# Fitting a nanobody to the loops of a CesT family chaperone

The site on this Tir chaperone protein (CesT) family protein posed a problem of mixed chemistry. Aromatic and aliphatic side chains lay among charged groups and loops with exposed backbone. A binder had to cover the nonpolar surface while supplying partners for the polar groups that it screened from water.

The target sequence: MFPRIREITDAFGGRLRVSVEEHPSGALIVVERPDLGGRPRILLDGYGVDVLAGYIMSARLSVPQGLPDEHVDGMFATRFRLDLDPSAALVLSQEGAASLEIAAPFWDRLYAELCIVAAHARELTRRAEARIH

The starting nanobody: EVQLVESGGGLVQPGRSLTLSCAASGFTVRYKLMGWYRQAPGKQRELVALISYRLTYYADSVKGRFTISRDNAKNSIYLQMNSLRPEDTALYYCAKGNFLPDDPGELEVLYWGQGTQVTVSS

Co-folded model of the target and the binder:
């Protein structure tokens, strides 16, 4: 059984990948830049994905003025930050992992992909619960 | 500032049940990765159960007998221990932690409770 993988590309060859992996404690959602050296990636649970989706929407509304950092404390401790210099980008970071930067042109498509993978992650959790019976 | 306070331990006969409680302060338990560990005399502390956003995990030695749960209104987690055996005798600790992103099978515990003693003896 293959994890679901979604990819977003821009006009300059930038690639942003969103995928779902199984974990004993629930589905993992992986957001990564496979086009960059080191392939920086961030791991989230379903809670973290929901918060990230909300943060993207808030950032879209707040670009000229900035937005406070968001700290998500689920399976992984994660920080979301809006950088405005030199241009608008989200920075996702986890201690012990590389930071991942998501430029504003990716935001709308990333939001749509997060909604899709969140639904898939909920299905994987449901199947894991059924296996206990 | 963060505190985890366990209660509910005691002396019980084999085959009986106990419920352990862990009251958290300094953070809300909703959505957090939390769990129970135990340490028998002369042994290493071992993971017993975890609760995350939507799923639970159990060590093989307790699967089917123990149940972890969360009550967000009381800001607490619980361990229901059924069919207790002498080998369940240990000091039981509540824990809050996170998985490591560069090694996602590895759990880092950030906060421990003081522990509550469970003794299963005839």
């Amino acid at each position: 059984m293959f994890p679901r993988i979604r990819e977003i590309t821009d006009a300059f060859g930038g690639r942003l990948r969103v995928s779902v992996e199984e974990h004993p404690s629930g589905a993992l959602i992986v957001v990564e830049r496979p086009d960059l050296g080191g392939r920086p990636r961030i791991l989230l649970d379903g809670y973290g994905v929901d918060v990230l989706a909300g943060y993207i929407m808030s950032a879209r509304l707040s670009v000229p003025q900035g937005l406070p950092d968001e700290h998500v404390d689920g399976m992984f401790a994660t920080r979301f930050r809006l950088d405005l210099d030199p241009s608008a980008a989200l920075v996702l970071s986890q201690e012990g992992a590389a930071s991942l930067e998501i430029a504003a042109p990716f935001w709308d498509r990333l939001y749509a992909e997060l909604c899709i993978v969140a639904a898939h992650a909920r299905e994987l959790t449901r199947r894991a619960e059924a296996r206990i019976h | 500032e963060v505190q985890l306070v366990e209660s509910g331990g005691g002396l019980v006969q084999p085959g009986r049940s106990l419920t352990l409680s862990c009251a958290a302060s300094g953070f809300t338990v909703r959505y957090k990765l939390m769990g129970w560990y135990r340490q028998a005399p002369g042994k290493q502390r071992e993971l017993v159960a975890l609760i995350s956003y939507r799923l639970t995990y159990y060590a093989d030695s307790v699967k089917g007998r123990f149940t972890i749960s969360r009550d967000n209104a009381k800001n607490s987690i619980y361990l229901q221990m059924n069919s207790l055996r002498p080998e369940d005798t240990a000091l039981y600790y509540c824990a809050k932690g996170n998985f490591l992103p560069d090694d996602p099978g590895e759990l880092e515990v950030l906060y421990w409770g003081q522990g509550t003693q469970v003794t299963v003896s005839s």

All structures and outcomes described here were predicted by computation, and none was measured. Numbering runs sequentially along each chain and follows no antibody scheme. Each variant was made from, and compared with, the best design so far, called the template.

## Tyrosine in place of Asn98

Asn98, in the binder's third binding loop (CDR3), hydrogen-bonded to the target's Asp73 and to the backbone of Gly74. For tyrosine in its place, the predicted call was far worse.

The variant could not be placed reliably on the target, so its contacts were unknown. A small amide probably suited this spot, where a bulky ring could not reproduce the same hydrogen bonds.

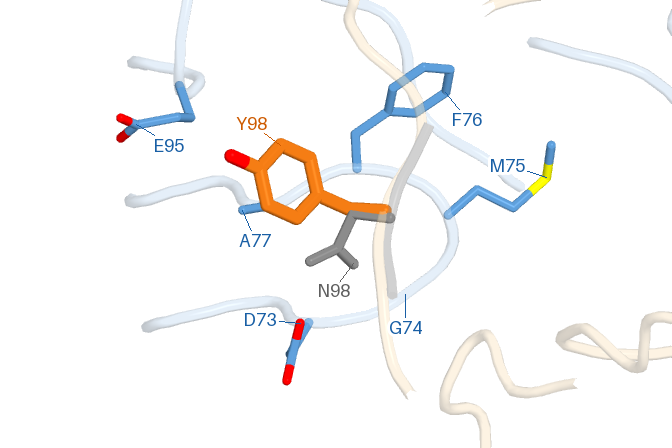
Tyrosine (orange) in place of the binder's Asn98 (gray), with target residues in blue, including Asp73, Gly74 and Phe76. In every panel, a dashed line is a polar contact in that particular model; a bond that most other predictions lack is treated as absent in the text.

## Threonine in place of Pro104

The binder's Pro104, also in CDR3, rested against the target's Leu43 and Phe76, and its backbone hydrogen-bonded to His23. Threonine in its place was expected to weaken the complex greatly.

No dependable bound structure emerged. Proline offers a nonpolar ring while restricting the backbone, and the loop may have needed both properties.

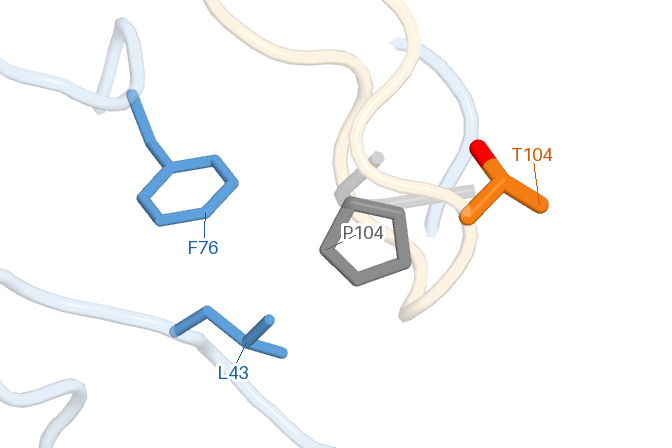
Threonine in place of Pro104, superimposed on the template's pose, with the target's Leu43 and Phe76.

## Tyrosine in place of Pro101

Pro101 of CDR3 lay against the target's Phe76, Gln94 and Ala97. If tyrosine took its place, predicted binding was likely to be much poorer.

The geometry of the complex became uncertain. The larger ring may have lacked room, or the loop may have lost a bend that proline supported.

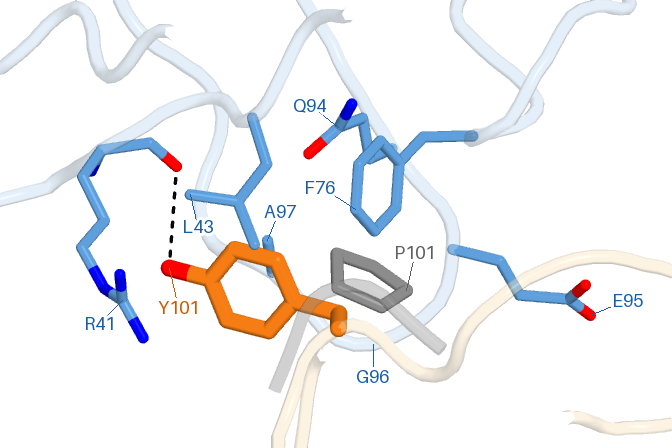
Tyrosine in place of Pro101, with target residues including Phe76, Gln94 and Ala97.

## Glutamate in place of Phe99

The binder's Phe99, in CDR3, sat among the target's His23, Ser25, Met75 and Phe76, and its main chain hydrogen-bonded to that of Met75. Here glutamate was examined in its place, and computed binding was sharply diminished.

The variant had no trustworthy position on the target. A carboxylate is costly to strip of water, which plausibly made it a poor substitute for a phenyl ring in these partly nonpolar surroundings.

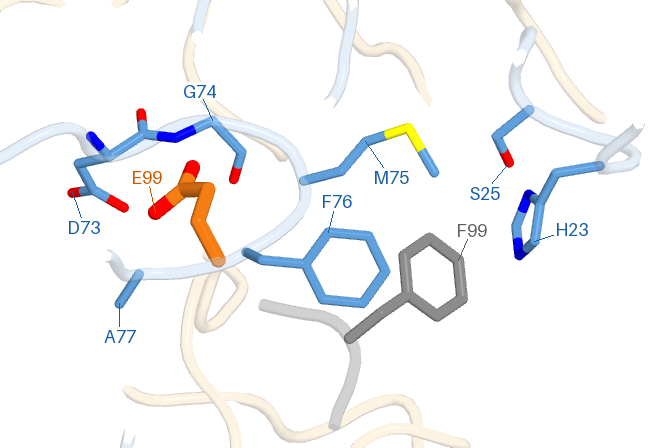
Glutamate in place of Phe99, overlaid on the template's pose, with the target's His23, Ser25, Met75 and Phe76.

## Asparagine in place of Lys32

Lys32, in the binder's CDR1, leaned on the target's Asp73. Versus the template, the variant with asparagine there was predicted to be the weaker binder by far.

Its contacts could not be assigned with confidence. Although the lysine formed no salt bridge in the template, its reach and its positive charge near the aspartate may both have helped.

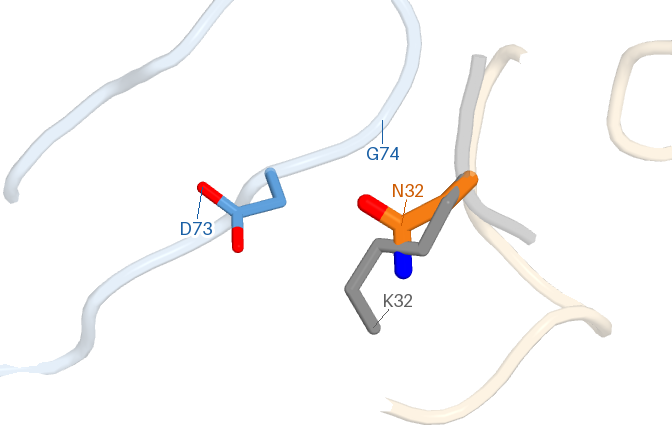
Asparagine in place of Lys32, with the target's Asp73 and Gly74.

## Leucine in place of Asn98

Leucine in place of the binder's Asn98 removed the amide that bonded to the target's Asp73 and Gly74, while roughly keeping its shape. The computed call was far worse.

No convincing complex was obtained. Taken with the tyrosine variant, this suggested that hydrogen bonding mattered here and that modest size was not enough. The starting nanobody remained the template.

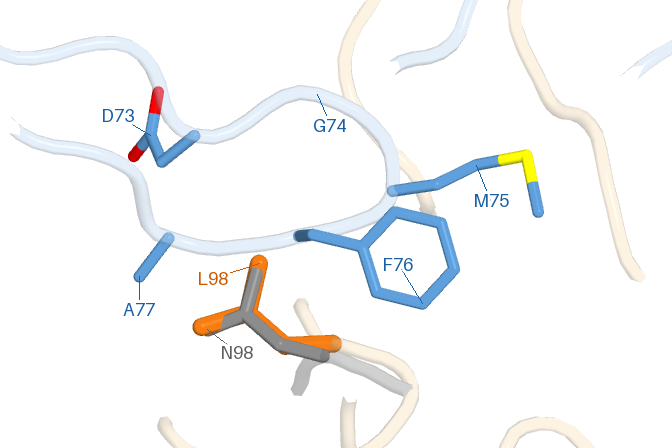
Leucine in place of Asn98, with the target's Asp73 through Ala77.

## Glutamate in place of Arg54

Arg54, in the binder's CDR2, only grazed the target's Thr125 and Glu129. Glutamate in its place was expected to strengthen the complex greatly, and this variant became the template.

Glu54 settled against the target's Thr125, while the binder's Asn98 gained contact with the target's Phe76. The shorter side chain may have fitted where arginine could not, or removing the positive charge may have helped. These modest new contacts did not fully explain so large a gain.

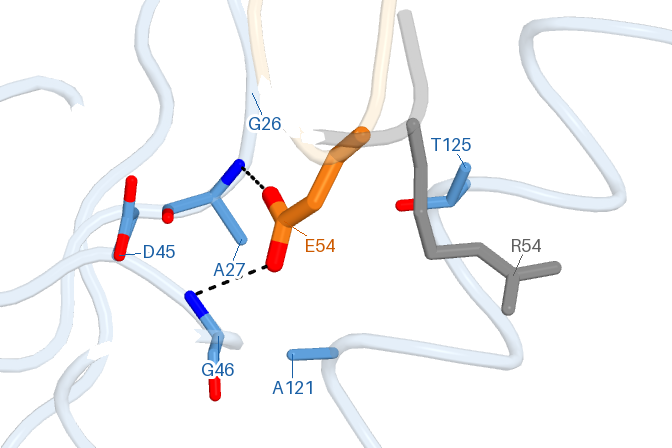
Glutamate in place of Arg54, with target residues including Gly26, Ala27, Ala121 and Thr125.

## Tyrosine in place of Gly105

Gly105 of CDR3 made only glancing contact with the target's His23. If tyrosine was put there, modelled binding was likely to be better, and the change was carried forward alongside Glu54.

Tyr105 lay against the target's His23 and Pro24. Elsewhere, the binder's Glu54 reached the target's Gly26, and the backbone of its Pro101 hydrogen-bonded to the target's Arg41. The ring probably covered surface that glycine had left bare, as aromatic side chains often do beside histidine and proline.

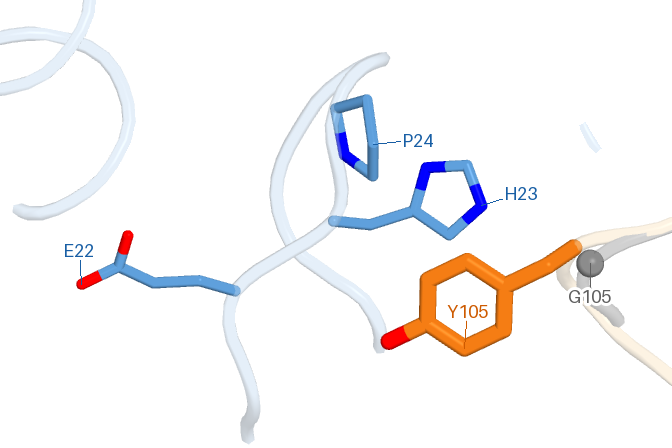
Tyrosine in place of Gly105, with the target's Glu22, His23 and Pro24.

## Leucine in place of Asn98, with Glu54 and Tyr105 present

In this template, the binder's Asn98 bonded to the target's Asp73 and Gly74 and also touched Phe76. Here leucine was examined again. Predicted binding was diminished, and asparagine stayed.

Leu98 touched the target's Asp73 and Phe76 but lacked the amide's hydrogen bonds. The binder gained a salt bridge from Lys32 to the target's Asp73 and a hydrogen bond from Tyr53 to the target's Asp50, while its Leu33 lost the target's Met75. The improved template apparently tolerated leucine better, though the new contacts did not repay the loss.

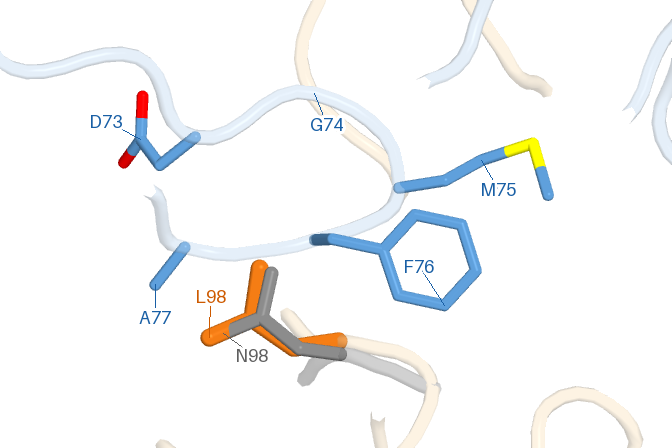
Leucine in place of Asn98, with target residues including Asp73, Gly74 and Phe76.

## Isoleucine in place of Asp102

Asp102 of CDR3 scarcely reached the target's Arg41. Versus the template, the variant with isoleucine there was predicted to be about an equally good binder, and it was not adopted.

Ile102 likewise only brushed that arginine. Since acid and hydrocarbon served alike, this side chain probably contributed little to recognition.

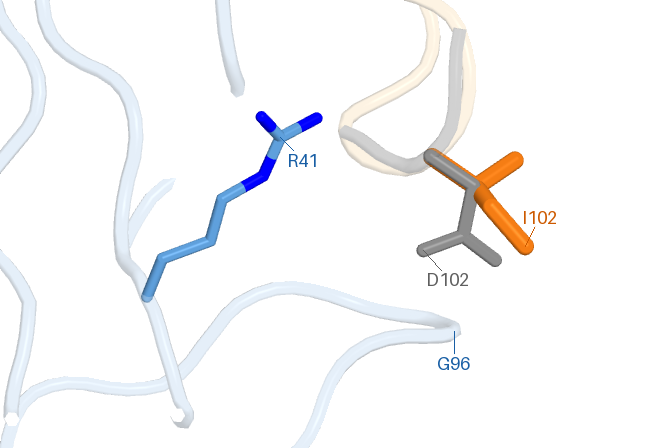
Isoleucine in place of Asp102, with the target's Arg41 and Gly96.

## Tyrosine in place of Pro104

The binder's Pro104 now touched the target's Leu28 as well as Leu43 and Phe76, and kept its backbone bond to His23. For tyrosine in its place, the predicted call was worse, so proline was retained.

Tyr104 preserved those contacts, pressed against the target's His23 and hydrogen-bonded to Glu21. The binder's Pro101 also gained contact with the target's Ala97. The contacts therefore did not explain the decline. As with threonine, the cost may have lain in losing proline's restraint on the loop.

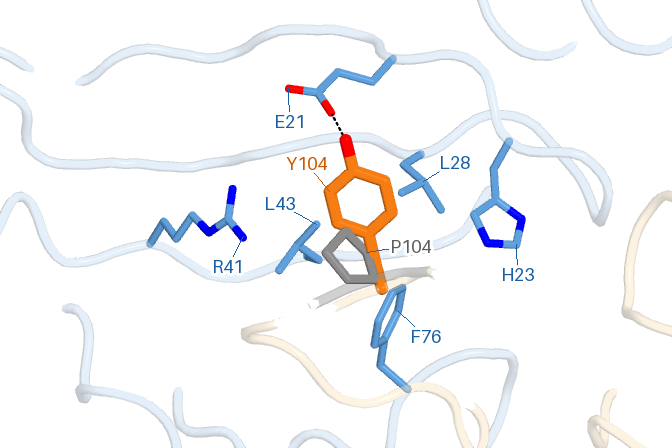
Tyrosine in place of Pro104, with target residues including Glu21, His23, Leu28, Leu43 and Phe76.

## Glutamine, valine and lysine in place of Glu54, Leu107 and Glu108

This variant put glutamine in place of the binder's Glu54, valine in place of Leu107 and lysine in place of Glu108. Glu54 had touched the target's Gly26 and hydrogen-bonded to Thr125 and the backbone of Ala27, whereas the two CDR3 residues had made no lasting contact. Together the changes were expected to strengthen the complex, and all three entered the template.

Gln54 stayed against the target's Gly26 and bonded to the backbone of Ala27, Ala121 and Leu124. Val107 paired its backbone with that of the target's His133, and Lys108 formed a salt bridge with the target's Glu95. The binder's Leu55 gained a main-chain bond to the target's Ser25 but left Thr125, and the binder's Leu33 parted from the target's Met75.

Unlike a carboxylate, an amide can donate hydrogen bonds to backbone carbonyls, which may have suited position 54. A negative charge there seemed unnecessary, but no single change could be credited with the gain.

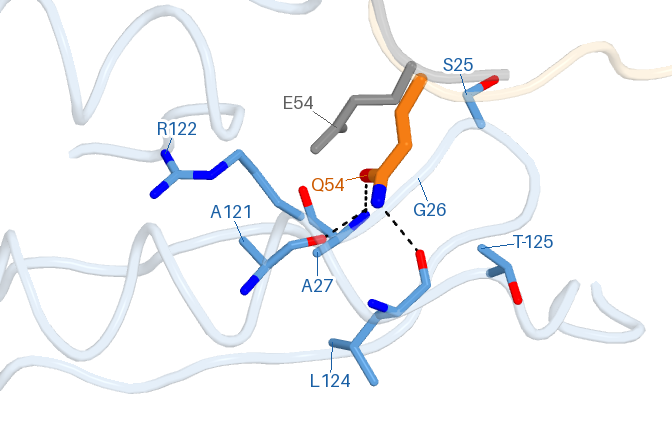
Glutamine in place of Glu54, with target residues including Gly26, Ala27, Ala121 and Leu124.

## Leucine, isoleucine and glutamine in place of Tyr53, Thr56 and Asn98

The binder received leucine in place of Tyr53, isoleucine in place of Thr56 and glutamine in place of Asn98. In CDR2, Tyr53 had covered the target's Gly46 and Tyr47, and the backbone of Thr56 had bonded to the target's Arg127. Asn98 had bonded to the target's Asp73 and Gly74 and touched Phe76 and Ala77. If all three changes were made, computed binding was likely to be far poorer.

No reliable arrangement of the partners was found. Lengthening the amide at the sensitive position 98 was a plausible cause, but its effect could not be separated from those of the CDR2 changes.

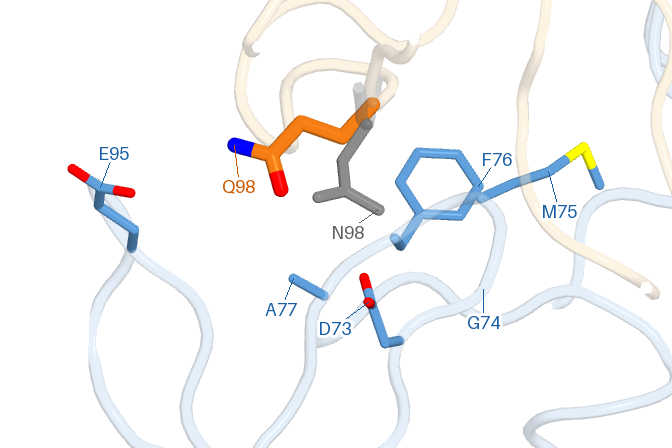
Glutamine in place of Asn98, with target residues including Asp73, Gly74, Phe76 and Ala77.

## Glutamine in place of Leu55

Leu55 of CDR2 lay over the target's Ser25 and Gly26, with a main-chain bond to Ser25. Here glutamine was examined in its place. Predicted binding was essentially unaffected, and leucine stayed.

Gln55 covered the same residues and hydrogen-bonded instead to the backbone of the target's Pro24. The exchange seemed an even one, suggesting that a nonpolar side chain was not required.

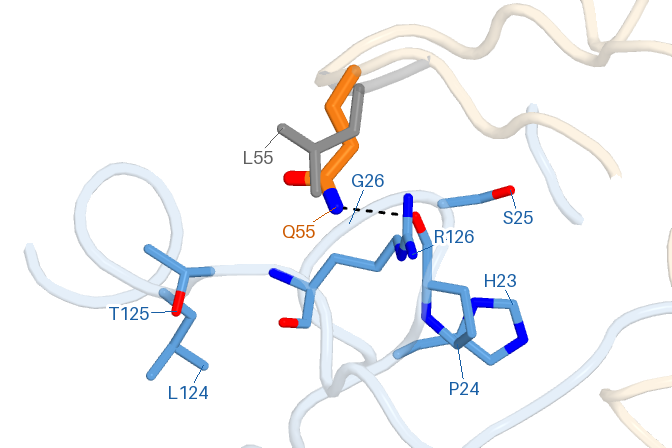
Glutamine in place of Leu55, with target residues including Pro24, Ser25 and Gly26.

## Glutamine in place of Lys32

The binder's Lys32 still rested on the target's Asp73. Versus the template, the variant with glutamine there was predicted to be the weaker binder and was set aside.

Gln32 touched that aspartate and hydrogen-bonded to its backbone, but CDR2 loosened. Tyr53 lost the target's Gly46, and Gln54 and Leu55 lost their bonds to the target's backbone at Ala27 and Ser25, respectively. Both neutral amides had now fared worse than lysine, consistent with a role for positive charge here.

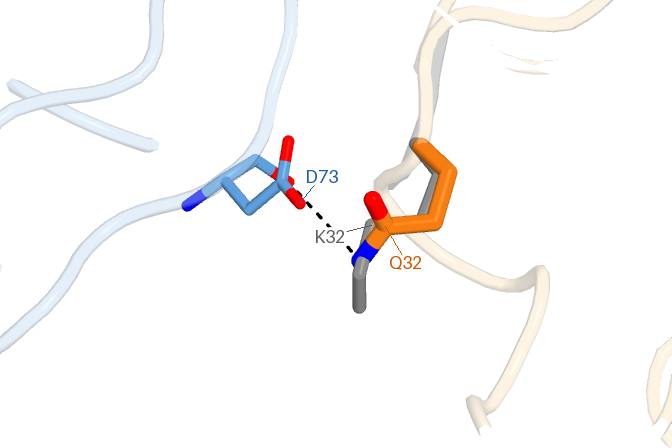
Glutamine in place of Lys32, with the target's Asp73.

## Isoleucine, serine and arginine in place of Leu50, Gly97 and Tyr105

This variant carried isoleucine in place of the binder's Leu50, serine in place of Gly97 and arginine in place of Tyr105. Leu50 of CDR2 had touched the target's Ile132, and Gly97 of CDR3 had skimmed the target's Gly74. Tyr105 had lain against the target's His23, Pro24 and Ala130, with a main-chain bond to His133. The predicted call was far worse, and the template stood.

The binding mode was left unresolved. Loss of the aromatic ring, altered branching at position 50 or crowding at position 97 could each have contributed.

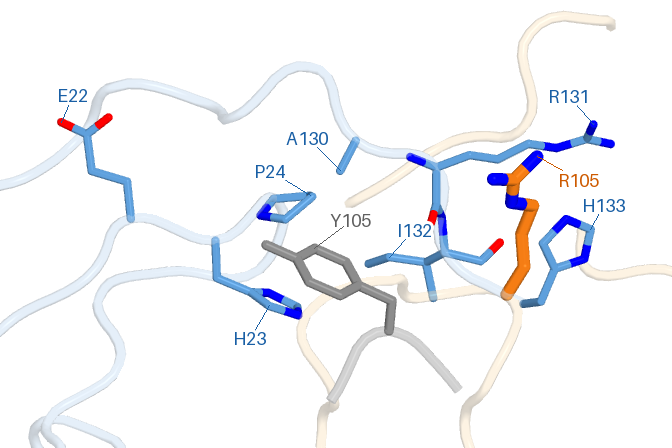
Arginine in place of Tyr105, superimposed on the template's pose, with target residues including His23, Pro24, Ala130 and His133.

## The resulting design and what the site favored

The best design overall: EVQLVESGGGLVQPGRSLTLSCAASGFTVRYKLMGWYRQAPGKQRELVALISYQLTYYADSVKGRFTISRDNAKNSIYLQMNSLRPEDTALYYCAKGNFLPDDPYEVKVLYWGQGTQVTVSS

It differed from the start by Gln54, Tyr105, Val107 and Lys108. It was predicted to bind far better, with a confidently modelled interface.

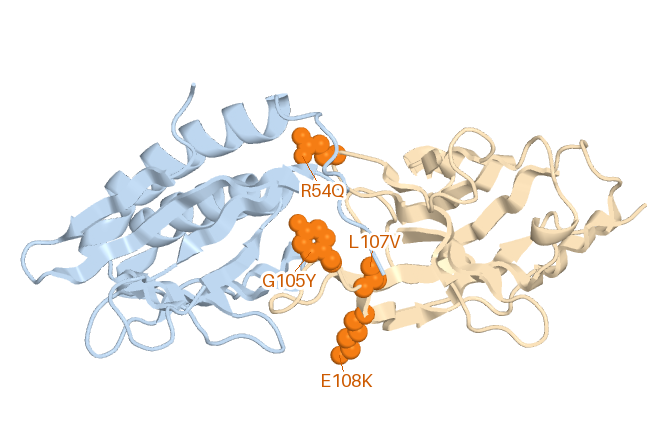
The whole final complex, with the target pale blue, the binder pale orange and the side chains that differ from the start as orange spheres.

The predictions favored a binder whose CDR3 kept a short amide at 98 for the target's Asp73 and Gly74, an aromatic ring at 99, and prolines at 101 and 104 around the target's Phe76. They also favored lysine at 32 beside the target's Asp73, which formed a salt bridge with the binder's untested Lys96.

Around this core, they preferred tyrosine at 105 against the target's His23 and Pro24, and glutamate over arginine at 54. Gln54, Val107 and Lys108 did better still as a set, engaging the target's backbone and Glu95. Binder positions 55 and 102 each tolerated the one change tried.

The predictions disfavored bulky or nonpolar replacements at 98, an acid at 99, neutral amides at 32 and the changes tried at either proline, even when the new side chain added contacts.